The surface covered by this nanobody lay across loops and helices of a DUF7793 domain-containing protein from Arthrobacter. It took in a loop bearing threonine and serine, a neighboring patch of leucine, isoleucine and proline, and several acidic side chains. All structures and shifts in binding described here came from computation, and none was measured.

Target sequence: MEGTGARFAVVPEEDGPVRVQWAPAIVLRDSDGASLTAEVQLHRPGHRVHLLMFLNGMTSLSQDALAYFAKRAPLSAVALVGPSILDQPLIELYLEVYHPPYPVEYFEREGPARDWLLRQPTLGAPGPGTR

Starting nanobody: QLQLVESGGGLVQAGGSLRLSCTASGSIYNAGWFRQGPGKEREFVAVISSSGDITYYVDSVKGRFTISRDNAKNTLYLQMNSLKSEDTAVYYCAARYTTDGETKDYWGKGTRVTVSS

Residues were numbered sequentially along each chain, without an antibody scheme. The target's loops supplied P24, A25, G57 to L61 and P83 to I85, and its helices supplied Q63, L66, L86, D87, P89, L90, E92, L93, E96 and Y98. Each variant was made from the best nanobody so far, called the reference, and compared with it. The first reference was the starting design, which could not be placed on the target with confidence.

I54W/T103K/D105L was a poorer predicted binder. It put a bulky indole at the end of CDR2 and made CDR3 more positive, adding a lysine and removing an aspartate. Neither design had a reliable pose, so the loss could not be traced to a contact.

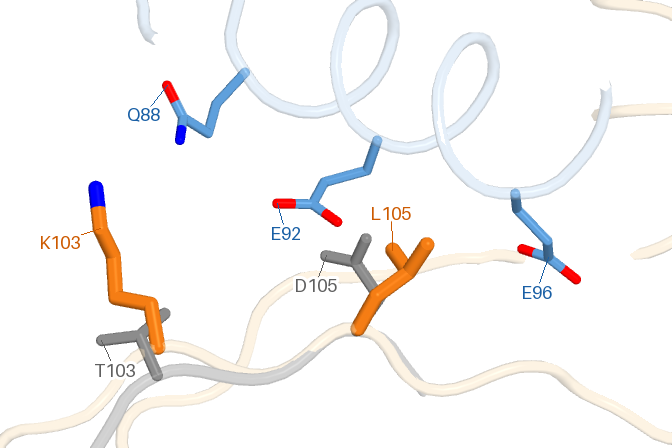
D105L and T103K in superposed binders near target Q88, E92 and E96, with old side chains in gray, new ones in orange and target residues in blue. Dashes in these pictures mark polar contacts in a single prediction; the discussion ignores those that don't recur across predictions.

A31L/V47F/A95R gave a predicted loss. All three changes enlarged side chains, at the end of CDR1, in the strand before CDR2 and at the base of CDR3. Crowding within the nanobody was one possible cause, but the binding mode remained too uncertain to tell.

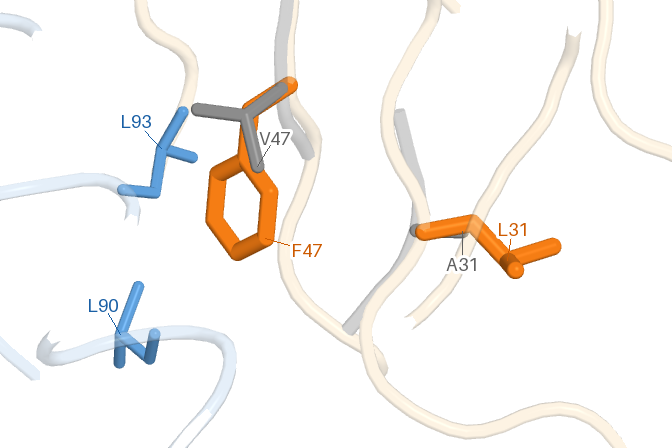
V47F and A31L in superposed binders, with target L90 and L93.

A31V/R96V/T103I was predicted to be neutral, and the reference was kept. Branched hydrocarbon side chains replaced a small residue in CDR1 and a charged and a polar one in CDR3. This added hydrophobicity did not settle the nanobody into a definite position.

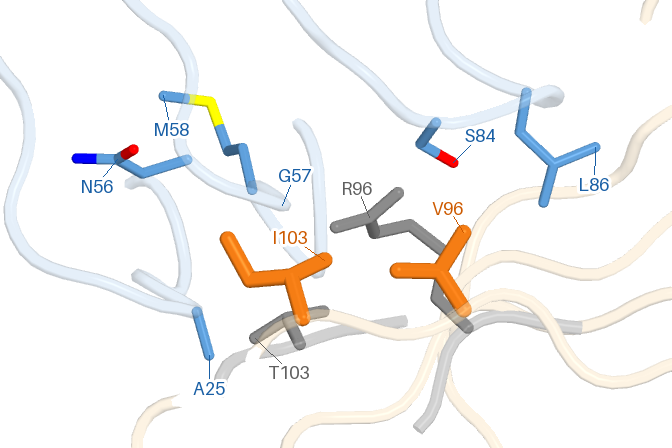
R96V and T103I, with target A25, G57, M58, S84 and L86.

G32M/Y56M/D105M was predicted to be deleterious. Flexible methionines replaced a glycine just after CDR1, an aromatic ring just after CDR2 and a carboxylate in CDR3. Without a dependable complex on either side, the effects of the three could not be separated.

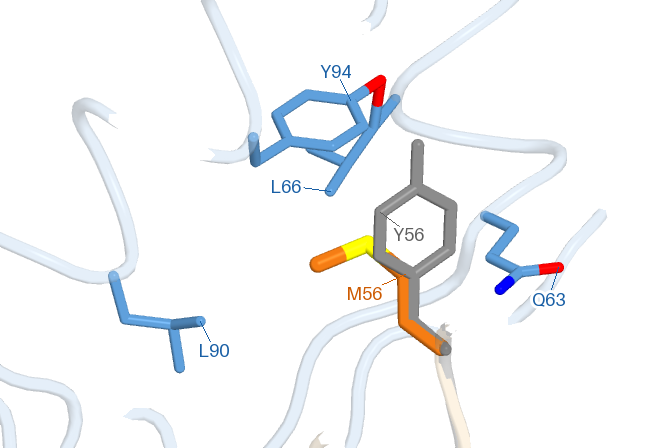
Y56M in superposed binders, with target Q63, L66, L90 and Y94.

D105Y alone made a poorer predicted binder. The pose was still unresolved, so contacts offered no explanation. The single change did show that a small acidic side chain was preferred over a large aromatic one at this position late in CDR3.

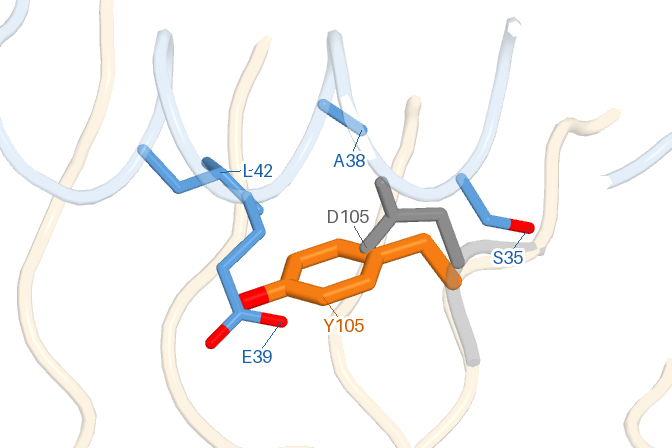
D105Y in superposed binders, with target S35, A38, E39 and L42.

G32I/S50N/R96T left predicted binding about the same. It added bulk after CDR1, placed an amide in CDR2 and swapped the CDR3 arginine for a short polar residue. No trustworthy pose emerged, and the starting design remained the reference.

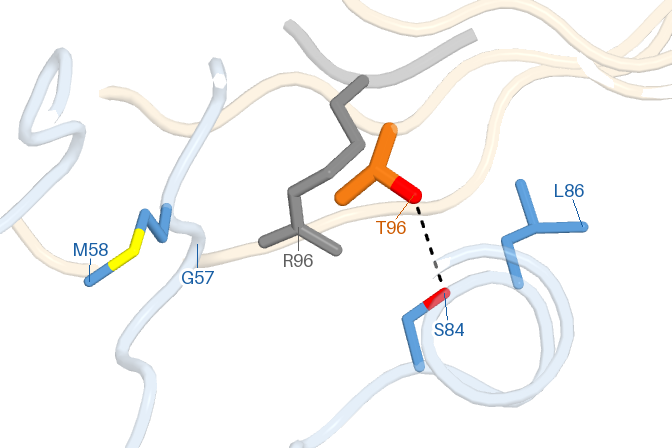
R96T, with target G57, M58, S84 and L86.

R96K gave a predicted gain. The nanobody now took up a well-defined pose, in which its K96 donated a hydrogen bond to the backbone of target M58, lay against target L86 and formed a salt bridge with target D87. Arginine carries the same charge, so the advantage probably came from shape: a compact amine on a slender chain may have fitted between loop and helix more easily than a broad guanidinium group. R96K was carried forward in the new reference.

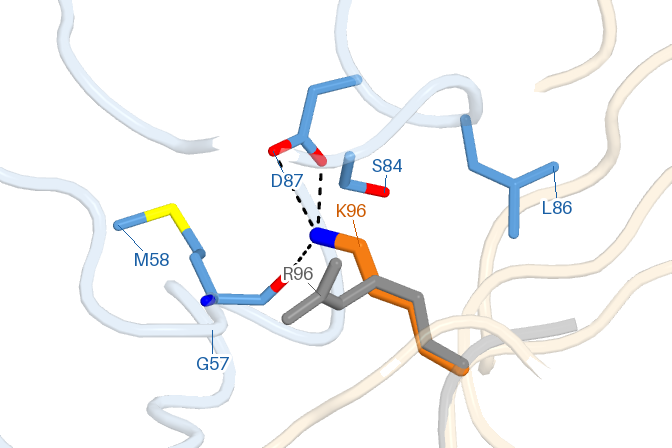
R96K, with target G57, M58, S84, L86 and D87.

A94I was predicted to be neutral. At the base of CDR3, the alanine had only grazed target L86, whereas the isoleucine rested firmly on it. Binder V47 also reached that leucine, but binder F34 lost it, and binder I54 lost its contact with target Q63. The extra bulk seemed to redistribute packing with no net benefit, and the change was not kept.

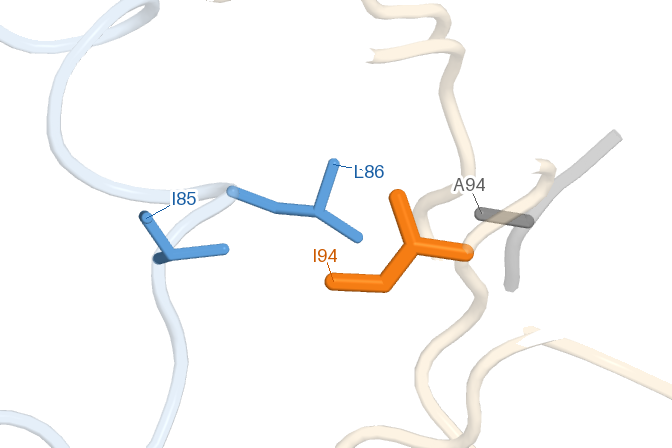
A94I, with target I85 and L86.

K104S brought a predicted loss. This CDR3 lysine had made no persistent contact with the target, yet with serine in its place the pose became uncertain. Direct contacts did not explain the result, although the lysine may have helped to shape its own loop or to complement the target's acidic residues from a distance.

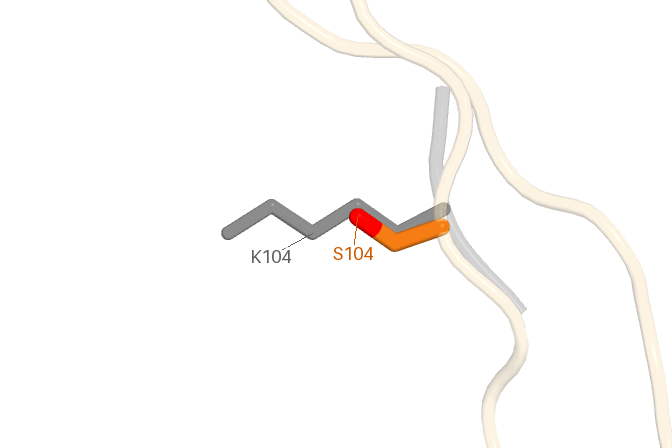
K104S in superposed binders, with no target residue near enough to be drawn.

S50A/S51L/A94I made no appreciable difference to predicted binding and was set aside. In CDR2, S50 had sat against target S60, while the alanine only skimmed target T59 and S60. Binder position 51 stayed at the fringe of target S60 even as a leucine, so its larger hydrophobic surface apparently went unused. Binder I94 and V47 again gained contact with target L86 as binder F34 gave it up, repeating the exchange seen with A94I alone.

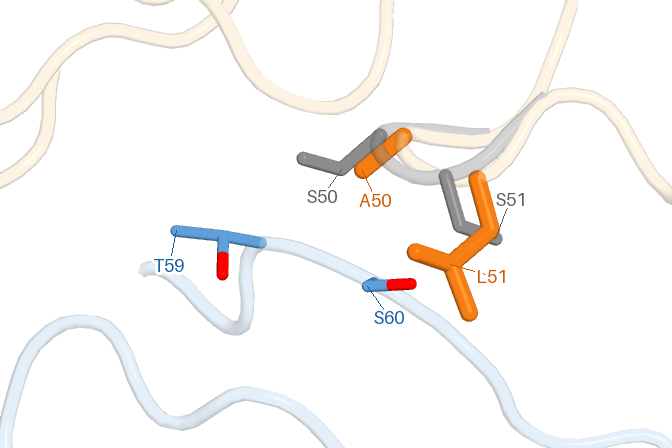
S50A and S51L, with target T59 and S60.

N30A/A31W/D105K caused a large predicted loss. In the reference, N30 of CDR1 had paired backbone to backbone with target T59, hydrogen-bonded to that residue's backbone through its side chain, and leaned on target T59 and L90. Binder D105 had lain against target S84, with hydrogen bonds to it and to the backbone of target I85, while binder A31 just reached target L86. The variant could no longer be placed reliably. Alanine lacks the amide, lysine cannot accept hydrogen bonds as a carboxylate does, and tryptophan may have been too large, so any of the three could have been responsible.

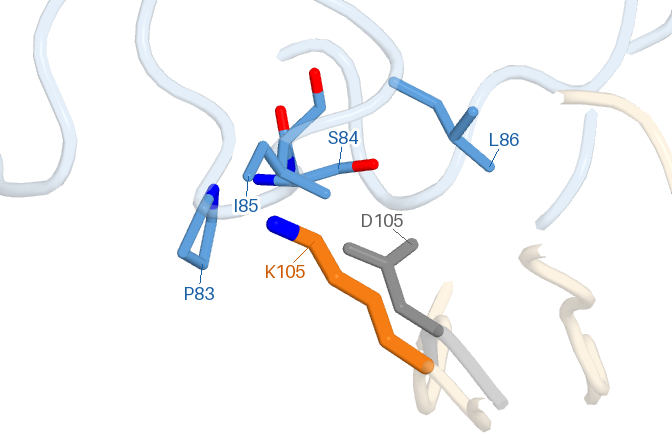
D105K in superposed binders, with target P83, S84, I85 and L86.

I54D was predicted to be deleterious. The isoleucine at the end of CDR2 had nestled among target L61, Q63 and L93, and with aspartate the binding mode became doubtful. A carboxylate is costly to remove from water, and leucines offer it no polar partner, which probably made it a poor match for this patch.

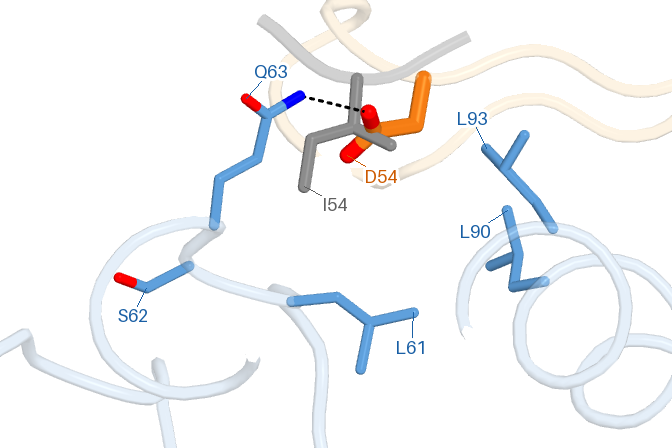
I54D, with target L61, S62, Q63, L90 and L93.

With S50A/G101N/E102Q, predicted binding was essentially unchanged, and the reference stood. Binder position 50 traded its packing against target S60 for a glancing contact with target T59. In CDR3, position 101 only brushed target P24 as either glycine or asparagine, and position 102 found no lasting partner with or without its charge. These positions appeared tolerant because they contributed little to the interface.

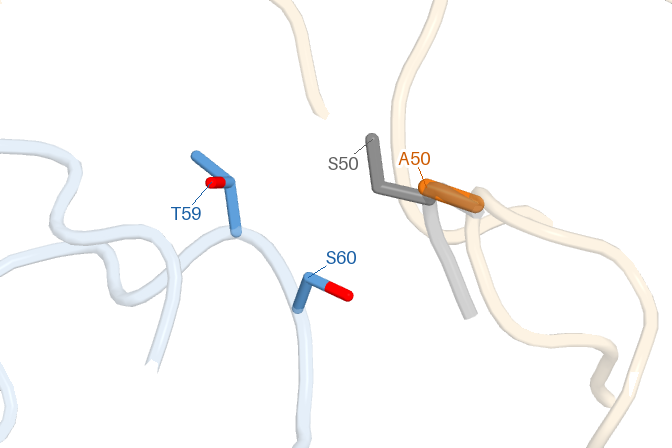
S50A, with target T59 and S60.

Y29H/D53W/D105V was a much poorer predicted binder. Y29 of CDR1 had rested on target T59, and D53 of CDR2 had made marginal contact with target L61 and Q63, but the variant had no dependable pose. Valine could not reproduce the side-chain hydrogen bonds from binder D105 to target S84 and I85. That was a plausible cause, since every variant replacing D105 had fared worse, though the histidine and the bulky tryptophan may also have contributed.

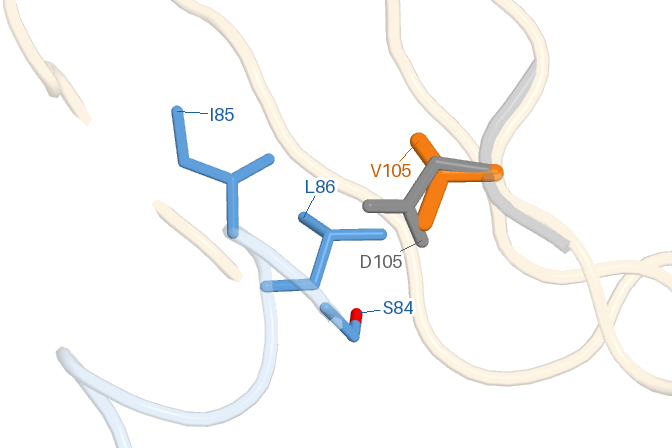
D105V in superposed binders, with target S84, I85 and L86.

Y29G/I54L/K96M produced a large predicted gain. Binder M96 gave up the lysine's salt bridge with target D87 and its hydrogen bond to the backbone of target M58, but kept contact with target L86 and added packing against target T59. Binder G29 hardly reached target T59, where the tyrosine ring had lain, and binder L54 kept the isoleucine's partners, target L61, Q63 and L93. Elsewhere, binder S49 came against target L61 and binder D53 gained a hydrogen bond to target Q63, while binder Y56 lost contact with target P89.

Methionine is unbranched like lysine and may have filled the same space without the cost of burying a charge. Removing the tyrosine might also have let CDR1 settle differently beside the target loop. No variant isolated these changes, so the credit belonged to the set, and all three passed into the new reference.

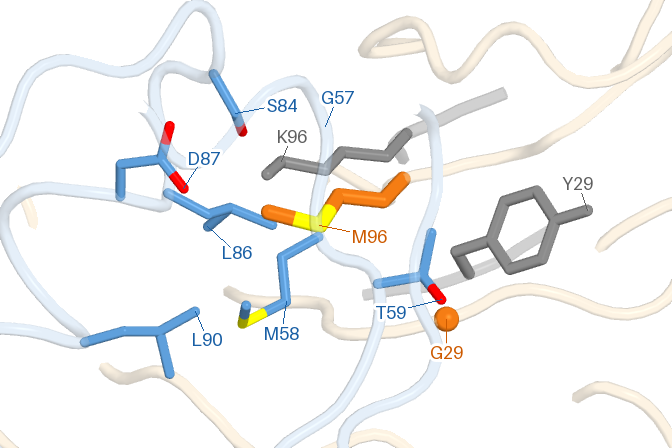
K96M and Y29G, with target M58, T59, L86, D87 and L90.

D53L was neutral in the prediction and was not retained. The CDR2 aspartate had both touched target Q63 and hydrogen-bonded to it, whereas the leucine kept only the packing. Either that hydrogen bond was worth little in competition with water, or nonpolar contact made up for it.

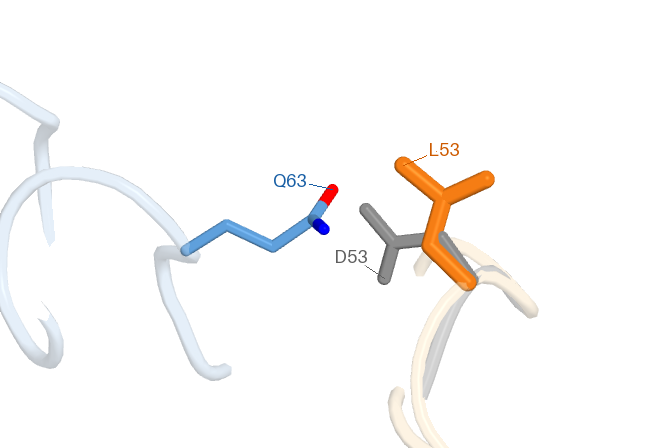
D53L, with target Q63.

L54Y/A95P/T103E was predicted to be strongly deleterious. Binder L54 had fitted among target L61, Q63 and L93, and binder A95 had lightly touched target L86. T103 of CDR3 had hydrogen-bonded to the backbone of target G57 and lain against target G57 and T59. The variant lacked a reliable pose, leaving several possible causes. Tyrosine may have been too large for the leucine patch, proline may have distorted the base of CDR3, and glutamate replaced a short hydroxyl-bearing side chain with a longer charged one beside the target's backbone.

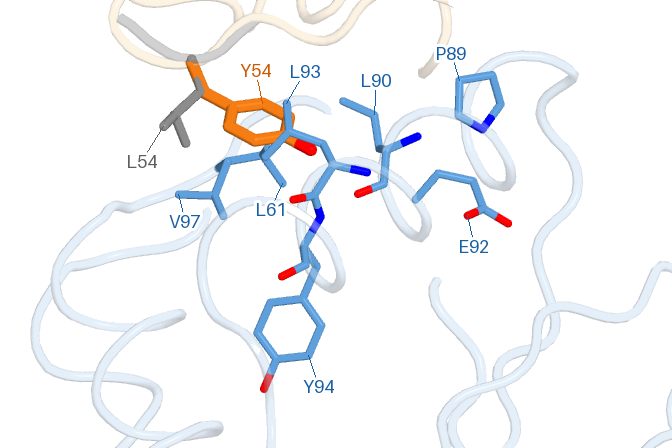
L54Y in superposed binders, with target L61, P89, L90, E92 and L93.

The best design overall carried Y29G/I54L/R96M relative to the start, and it was a far better predicted binder with a confidently modelled interface.

Final sequence: QLQLVESGGGLVQAGGSLRLSCTASGSIGNAGWFRQGPGKEREFVAVISSSGDLTYYVDSVKGRFTISRDNAKNTLYLQMNSLKSEDTAVYYCAAMYTTDGETKDYWGKGTRVTVSS

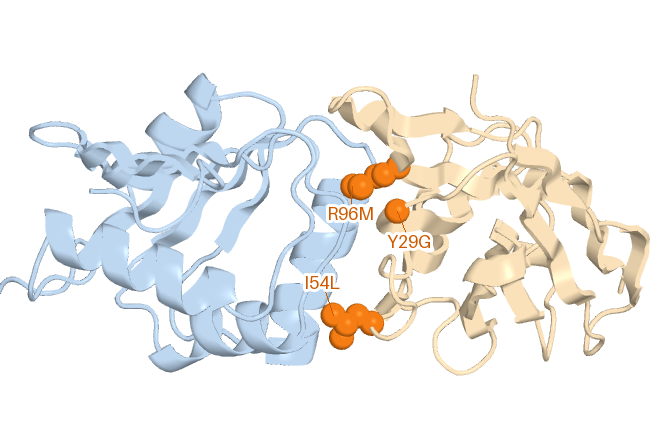
The whole final complex, with the target in pale blue, the binder in pale orange and the side chains that differ from the start (Y29G/I54L/R96M) as orange spheres.

The predictions favored a binder that covered the target's hydrophobic patch with nonpolar side chains and hydrogen-bonded to the loops beside it. Binder F34 and W107 covered target I85, binder F34 and M96 met target L86, and binder F44 and V47 lay over target P89. Binder position 54 did best with a medium-sized aliphatic residue facing target L61 and L93. Position 96 did best with a long, unbranched one, and it needed no charge when methionine came together with G29 and L54. Along the target helix, binder Y56 rested on target E92, L93 and E96, and binder K62 formed a salt bridge with target E96.

At the loops, the predictions favored keeping short polar side chains that could reach the backbone: binder N30 at target T59, binder T103 at target G57, and binder D105 at target S84 and I85. Of these, only D105 was changed on its own. Added bulk at binder positions 51 and 94 brought no predicted benefit, nor did the changes at 50, 101 and 102 or leucine at 53. The predictions argued against an aspartate at 54, a serine at 104 and replacing D105 and, less certainly because they came only in combinations, against large residues at 31, tyrosine at 54, and proline or arginine at 95.